# Tuning a minibinder against an IscR-family regulator

The target is an IscR-family DNA-binding transcriptional regulator from Pseudomonadota, or possibly one domain of it: MKSANPLSDALHVMAHLVGQHGPRTSEQLATCLPTHPVVIRRLLAQMHKAGLVRSTRGHGGGSQLARDAATITLHDVYQAIGAPPMVQVGTREGRGGCPIQQLVNQALLESAREAQRLLEQRLQATTLDQLGADFARHLAHHRSLEGHHES

The starting binder is a helical miniprotein of 92 residues: SELAERYADQYERELREDPSEDEIYVAGEIVFFDFFDELGYYGDDFYDILLSYIDRFLDILDERDLSAEEMVELMREVLDALQERIEERANQ

In silico complex, binder last:
Amino acid sequence: MKSANPLSDALHVMAHLVGQHGPRTSEQLATCLPTHPVVIRRLLAQMHKAGLVRSTRGHGGGSQLARDAATITLHDVYQAIGAPPMVQVGTREGRGGCPIQQLVNQALLESAREAQRLLEQRLQATTLDQLGADFARHLAHHRSLEGHHES
Amino acid sequence: SELAERYADQYERELREDPSEDEIYVAGEIVFFDFFDELGYYGDDFYDILLSYIDRFLDILDERDLSAEEMVELMREVLDALQERIEERANQ
Repeated sequence: MKSANPLSDALHVMAHLVGQHGPRTSEQLATCLPTHPVVIRRLLAQMHKAGLVRSTRGHGGGSQLARDAATITLHDVYQAIGAPPMVQVGTREGRGGCPIQQLVNQALLESAREAQRLLEQRLQATTLDQLGADFARHLAHHRSLEGHHES
Repeated sequence: SELAERYADQYERELREDPSEDEIYVAGEIVFFDFFDELGYYGDDFYDILLSYIDRFLDILDERDLSAEEMVELMREVLDALQERIEERANQ
């Protein structure tokens, strides 16, 4: 690793696998993403361990979705990369055990945990197929606007 | 090295879970990534070295019918060599 935005990178990799016929190598995926192939290879290994991707080695090998994109949630991908915290708050650690500092820290941590739960619920509600469909509609709309003025 | 032994032990634990052939390969890759993370080097040169050592390990697994014990020993040897190669590059 370390990616600054591992969930975003993982979702980009997985989105590029949606609708593909045949496997993709980490080098092929790297041409689509501005990142070193090693980052993509790590993400693919994590996805394979979680049962989201299958891989073959050798000539003609690579990675592809192991199951239907409609059955894979964004939360499945988040879990596969180790469920890194998405919400973090700064707290001040006191050595003297100040009761007010402890209450402030607890309130902030409770708020962060609740925000984290809400984000995970949202990720559970969206599938890779839905993400791919939104992307396809975006490209079609963009091309329609451009096509009106090309000669 | 002590680091290589710890991560070879991690691989041994994965192999005890009676993995499929594909799971053997993926568990090996993850061991390499975790080992490399602990070394703490960054940059394309180091990433290219890491990938080449992963591929060498996996190629040997494809070419030979190794026991679990032999796979663990191979992992330890390749992790030692990887660490030496990375540290050599870092001193250039």

The site centres on a helical stretch of the target carrying V38, R41, R42, A45, H48 and K49, with M1, H36 and R57 in loops nearby. The binder meets this positively charged surface mainly with helices 2 and 3. Nothing here is measured: all structures and effects on binding are computed predictions.

Each step makes one or more substitutions in the incumbent, the best binder so far, and compares the variant with it.

## Helix 3 and the target's arginines

Step 1. Is binding to the target preserved, improved or reduced following L58F?

Prediction: Preserved. L58, on binder helix 3, rests against target R57, and the larger phenylalanine does the same. Binder D59 loses its salt bridge to that arginine, while binder E29 and F36 gain packing against target R41 and M1, respectively. These changes may offset one another. The starting design remains the incumbent.

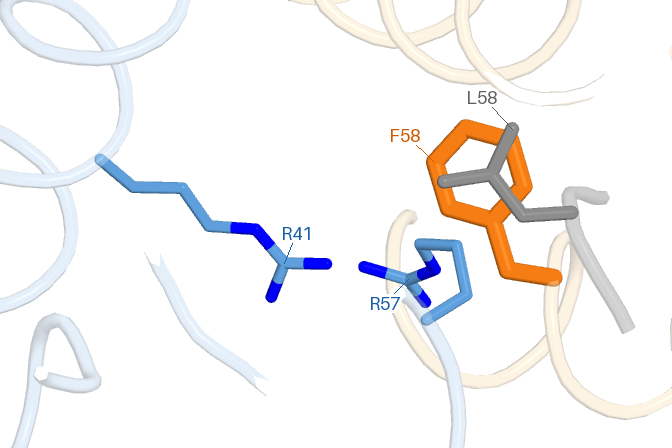
L58F beside target R41 and R57, with the old side chain in gray, the new one in orange and target residues in blue. These views use one predicted model apiece and draw its polar contacts as dashes; the text goes by what most predictions agree on, which may be fewer bonds.

Step 2. Does I54F+L58A hurt or help binding?

Prediction: Neither. Position 54 on helix 3 only grazes target R41, whether it holds isoleucine or phenylalanine. The short alanine at 58 gives up the packing against target R57, and binder D59 again loses its salt bridge. Binder I30 and F33 pick up contacts with target A45 and V38, respectively, which may compensate. The pair is not kept.

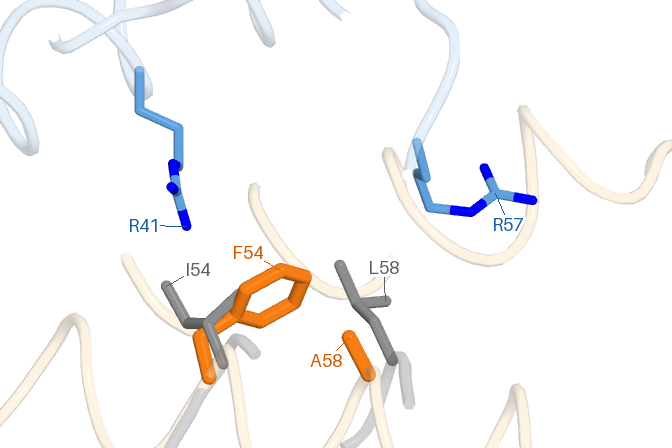
I54F+L58A with target R41 and R57.

Step 3. Can the I54Y variant out-bind the incumbent?

Prediction: No, it falls far short. Binder I54 makes only glancing contact with target R41, yet with tyrosine there the binder cannot be placed reliably on the target. That faint contact does not explain the loss. Phenylalanine is tolerated alongside L58A, so the trouble could be the added hydroxyl, or a ring crowded by the retained L58. I54 stays.

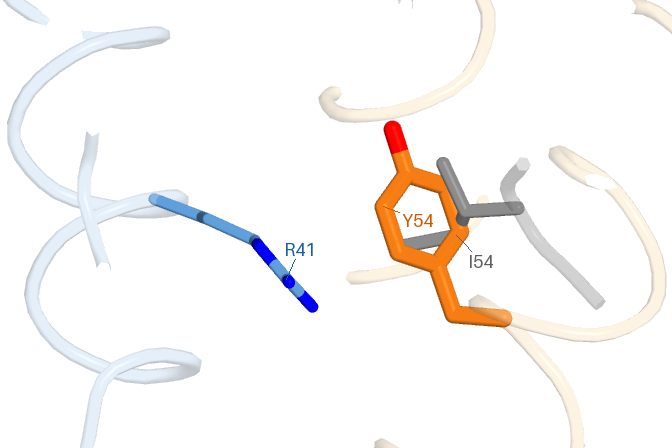
I54Y next to target R41.

Step 4. Does D55L leave binding intact?

Prediction: No, it impairs binding severely. D55, on helix 3, forms a salt bridge with target R41. Leucine branches much like aspartate but has no charge to pair with an arginine, and the variant has no dependable bound arrangement. Losing the charge pair is the likely cause, and the substitution is dropped.

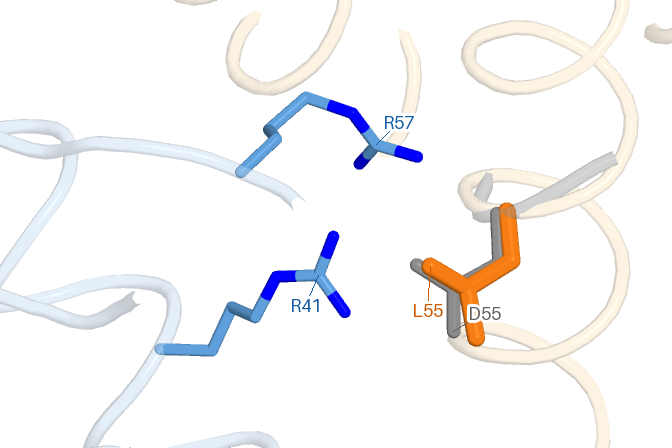
D55L laid onto the incumbent's pose, with target R41 and R57.

Step 5. Does binding go down after D55Y?

Prediction: Yes, it goes down. Tyrosine can in principle stack against an arginine or hydrogen-bond to it, but it apparently cannot stand in for the salt bridge from binder D55 to target R41. The setback is smaller than with leucine, though the binder's placement is again uncertain. Aspartate stays.

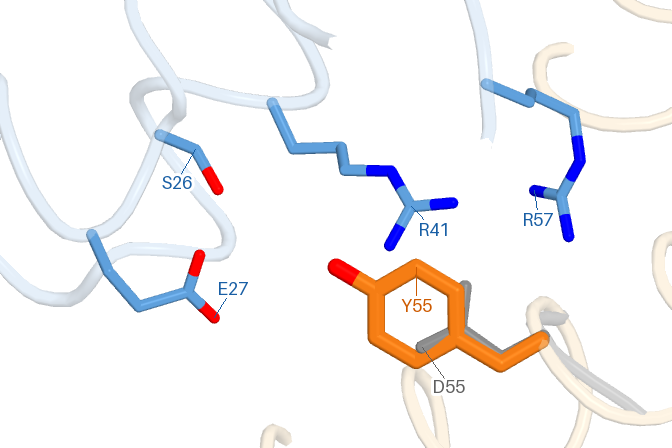
D55Y overlaid on the incumbent's pose, near target S26, E27, R41 and R57.

Step 6. Does F33K+D55W confer improved recognition of the target?

Prediction: No, recognition worsens sharply. In the incumbent, F33 on helix 2 lies against target R41 and R42. Lysine brings a positive charge to that already positive patch, while tryptophan removes the salt bridge made by binder D55. No convincing complex emerges. Either substitution could be responsible, and neither is kept.

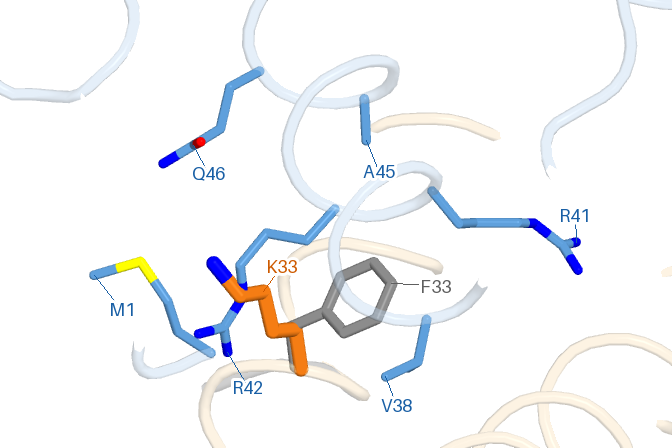
F33K laid onto the incumbent's pose, among target M1, V38, R41, R42, A45 and Q46.

## Helices 1 and 2 around the rim of the site

Step 7. Is binding preserved, improved or reduced following Y25F?

Prediction: Improved. The ring at position 25, on helix 2, sits against target R57 with or without its hydroxyl. The gains appear farther along that helix, where binder D34 forms a salt bridge with target R42 and binder F36 settles against target M1. A small shift in how the helix sits may account for this, though the local contact offers no explanation. The Y25F variant becomes the incumbent.

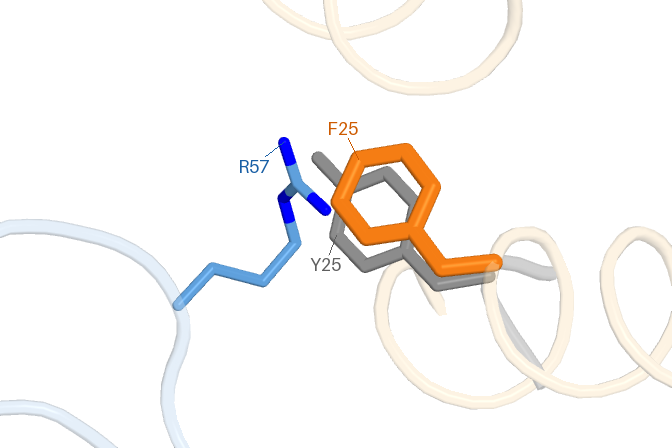
Y25F beside target R57.

Step 8. Does E14L hurt or help binding?

Prediction: It hurts. E14 reaches from binder helix 1 to form a salt bridge with target K49. Leucine cannot make that pairing, and the variant finds no well-defined position on the target. This suggests that the charge matters even though it lies outside the main binding helices. E14 stays.

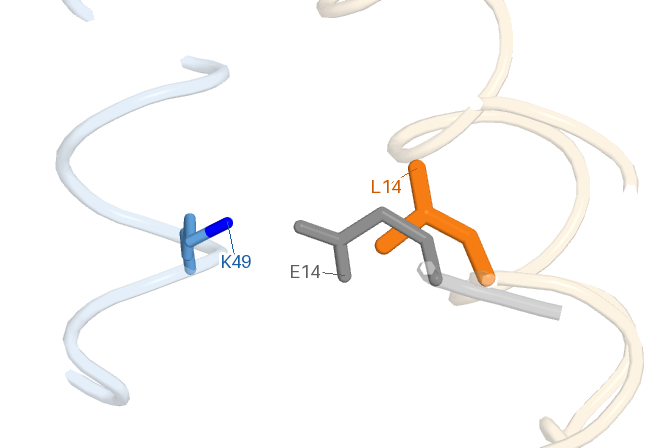
E14L with target K49.

Step 9. Can the F36S variant out-bind the incumbent?

Prediction: No, it falls short by a wide margin. F36, on helix 2, lies against target M1, and an aromatic ring is a good partner for methionine's nonpolar side chain. With the small, polar serine, the bound structure becomes uncertain. The ring may be needed to cover the methionine, to support the binder's own fold, or both. F36 is retained.

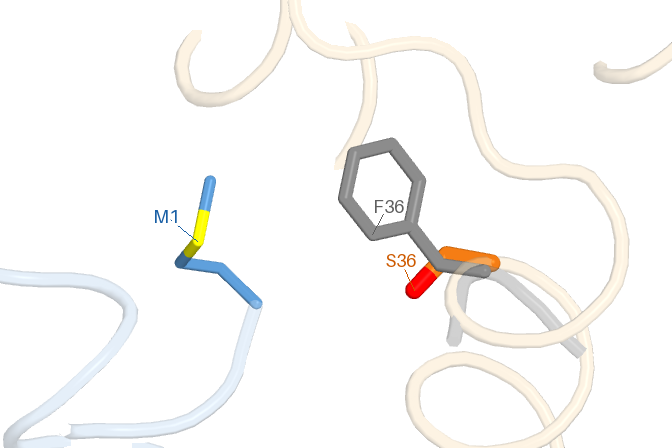
F36S next to target M1.

## The patch around target H36, V38 and R41

Step 10. Does D48N leave binding intact?

Prediction: Yes, and it improves it greatly. D48, on helix 3, hydrogen-bonds to target H36, and asparagine keeps that bond, so the contacts do not explain the size of the gain. The neutral amide can both donate and accept hydrogen bonds, which may suit the histidine better, and it could ease repulsion within the acidic helix. D48N joins Y25F in the incumbent.

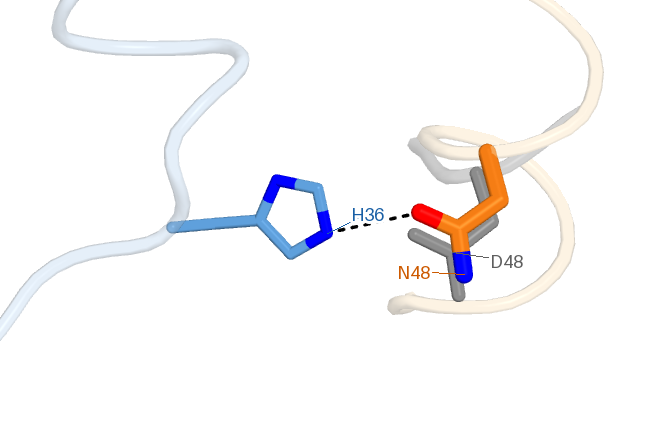
D48N beside target H36.

Step 11. After F33W+D62Y, does binding go down?

Prediction: Yes, it drops steeply. Binder F33 now nestles among target M1, R41 and R42, while D62 on helix 3 forms a salt bridge with target R57. The variant yields no trustworthy pose. Tryptophan may be too bulky for that space, and tyrosine removes a charge pair, but their effects cannot be separated. Both are discarded.

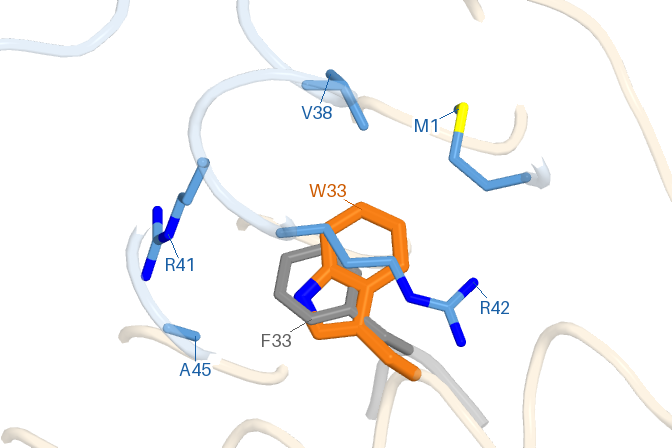
F33W among target M1, V38, R41, R42 and A45.

Step 12. Does I30L+L51N confer improved recognition of the target?

Prediction: Yes, recognition improves. On helix 2, leucine at 30 covers target A45 and K49 just as isoleucine does. On helix 3, asparagine at 51 keeps the leucine's contact with target V38 and adds hydrogen bonding to target R41, including through the backbone. Binder F33 and L50 also gain packing against target V38, and binder I54 against target R41.

The new hydrogen bonding is a plausible source of the gain, since an amide offers arginine a polar partner that leucine's side chain lacks. Neither substitution is tested alone, however, so the credit goes to the pair. Both enter the incumbent.

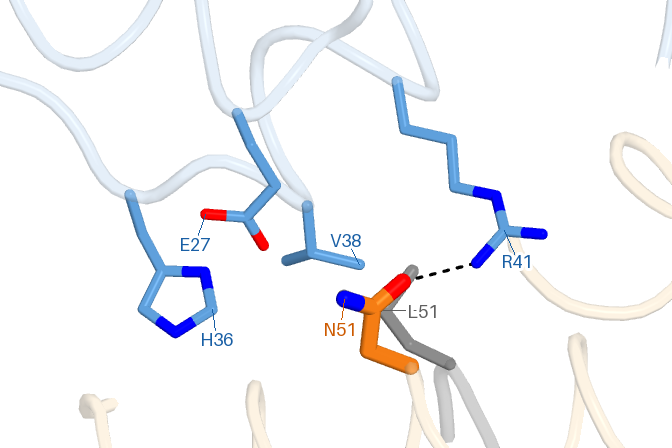
L51N with target E27, H36, V38 and R41.

## The flanks of the binding face

Step 13. Is binding preserved, improved or reduced following I24T+D80E?

Prediction: Preserved. Neither position 24 on helix 2 nor position 80 on helix 4 touches the target consistently, before or after, which probably explains the tie. Binder Y42 gains a contact with target M1, without evident benefit. The incumbent stands.

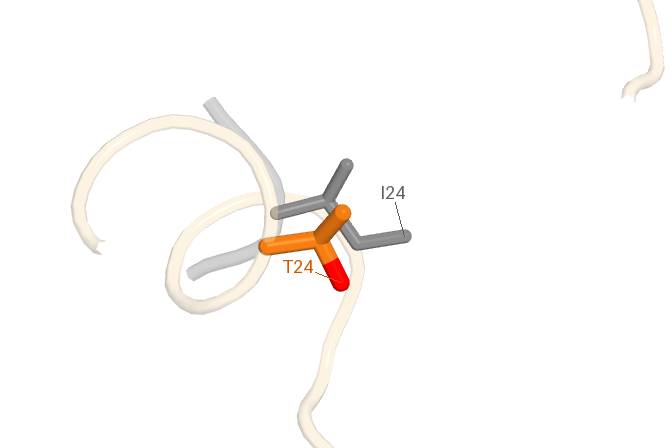
I24T, with no target residue close enough to be drawn.

Step 14. Does D44E+L58H hurt or help binding?

Prediction: Neither. On helix 3, D44 rests against target H36, whereas the longer glutamate only brushes it. Histidine at 58 trades the leucine's packing against target R57 for a hydrogen bond to target R41. Binder D34 and D59 lose their salt bridges to target R42 and R57, respectively. The gain and losses may balance, and the pair is not adopted.

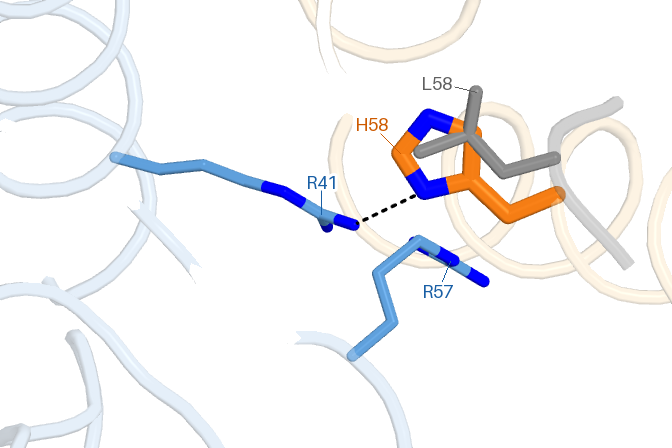
L58H with target R41 and R57.

Step 15. Can the F25Y variant out-bind the incumbent?

Prediction: No, it ties. Restoring the hydroxyl leaves the ring against target R57. The advantage of phenylalanine in step 7 therefore seems to depend on the surrounding sequence, perhaps because the substitutions adopted since then steady the interface on their own. F25 stays.

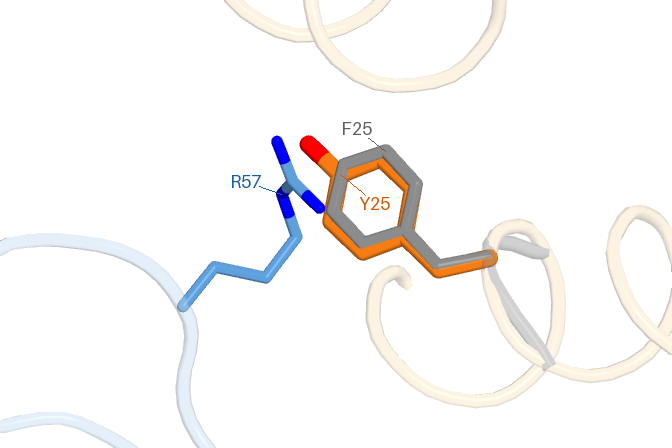
F25Y beside target R57.

## The whole interface

The best design carries Y25F+I30L+D48N+L51N. It is predicted to bind far better than the starting design, and its interface is modelled with confidence.

Final sequence: SELAERYADQYERELREDPSEDEIFVAGELVFFDFFDELGYYGDDFYNILNSYIDRFLDILDERDLSAEEMVELMREVLDALQERIEERANQ

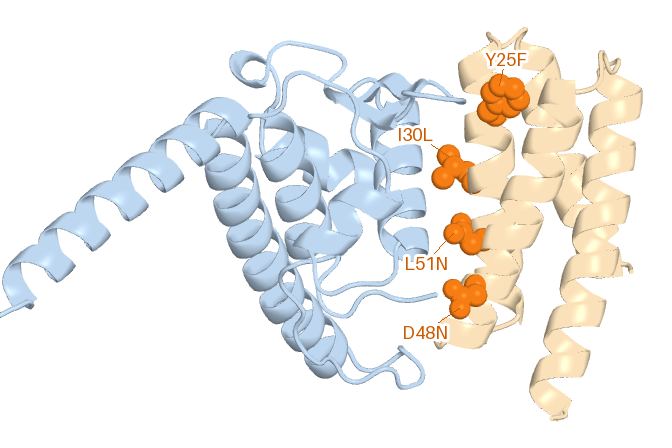
The final complex, with the target in pale blue, the binder in pale orange and side chains that differ from the start as orange spheres.

What does this target want from a binder?

The predictions favor acidic side chains facing the target's basic ones. The clearest cases are binder D55 opposite target R41 and binder E14 opposite target K49. Binder E29, D34, D37 and D62 extend the modelled salt-bridge network, while the bridge from binder D59 appears dispensable.

On helix 2, they favor nonpolar packing: phenylalanine at 33 against target R41 and R42, phenylalanine at 36 against target M1, and an aliphatic residue at 30 over target A45 and K49. In the final design, either phenylalanine or tyrosine serves at 25. On helix 3, they favor neutral amides, with N48 bonding to target H36 and N51, introduced together with L30, bonding to target R41. Binder position 58 accepts varied side chains in the combinations tried.

The predictions argue against hydrophobic or aromatic replacements for binder D55, leucine at 14, serine at 36 and tyrosine at 54. Lysine and tryptophan at 33 are also suspect, though each is tested only alongside the removal of a salt bridge.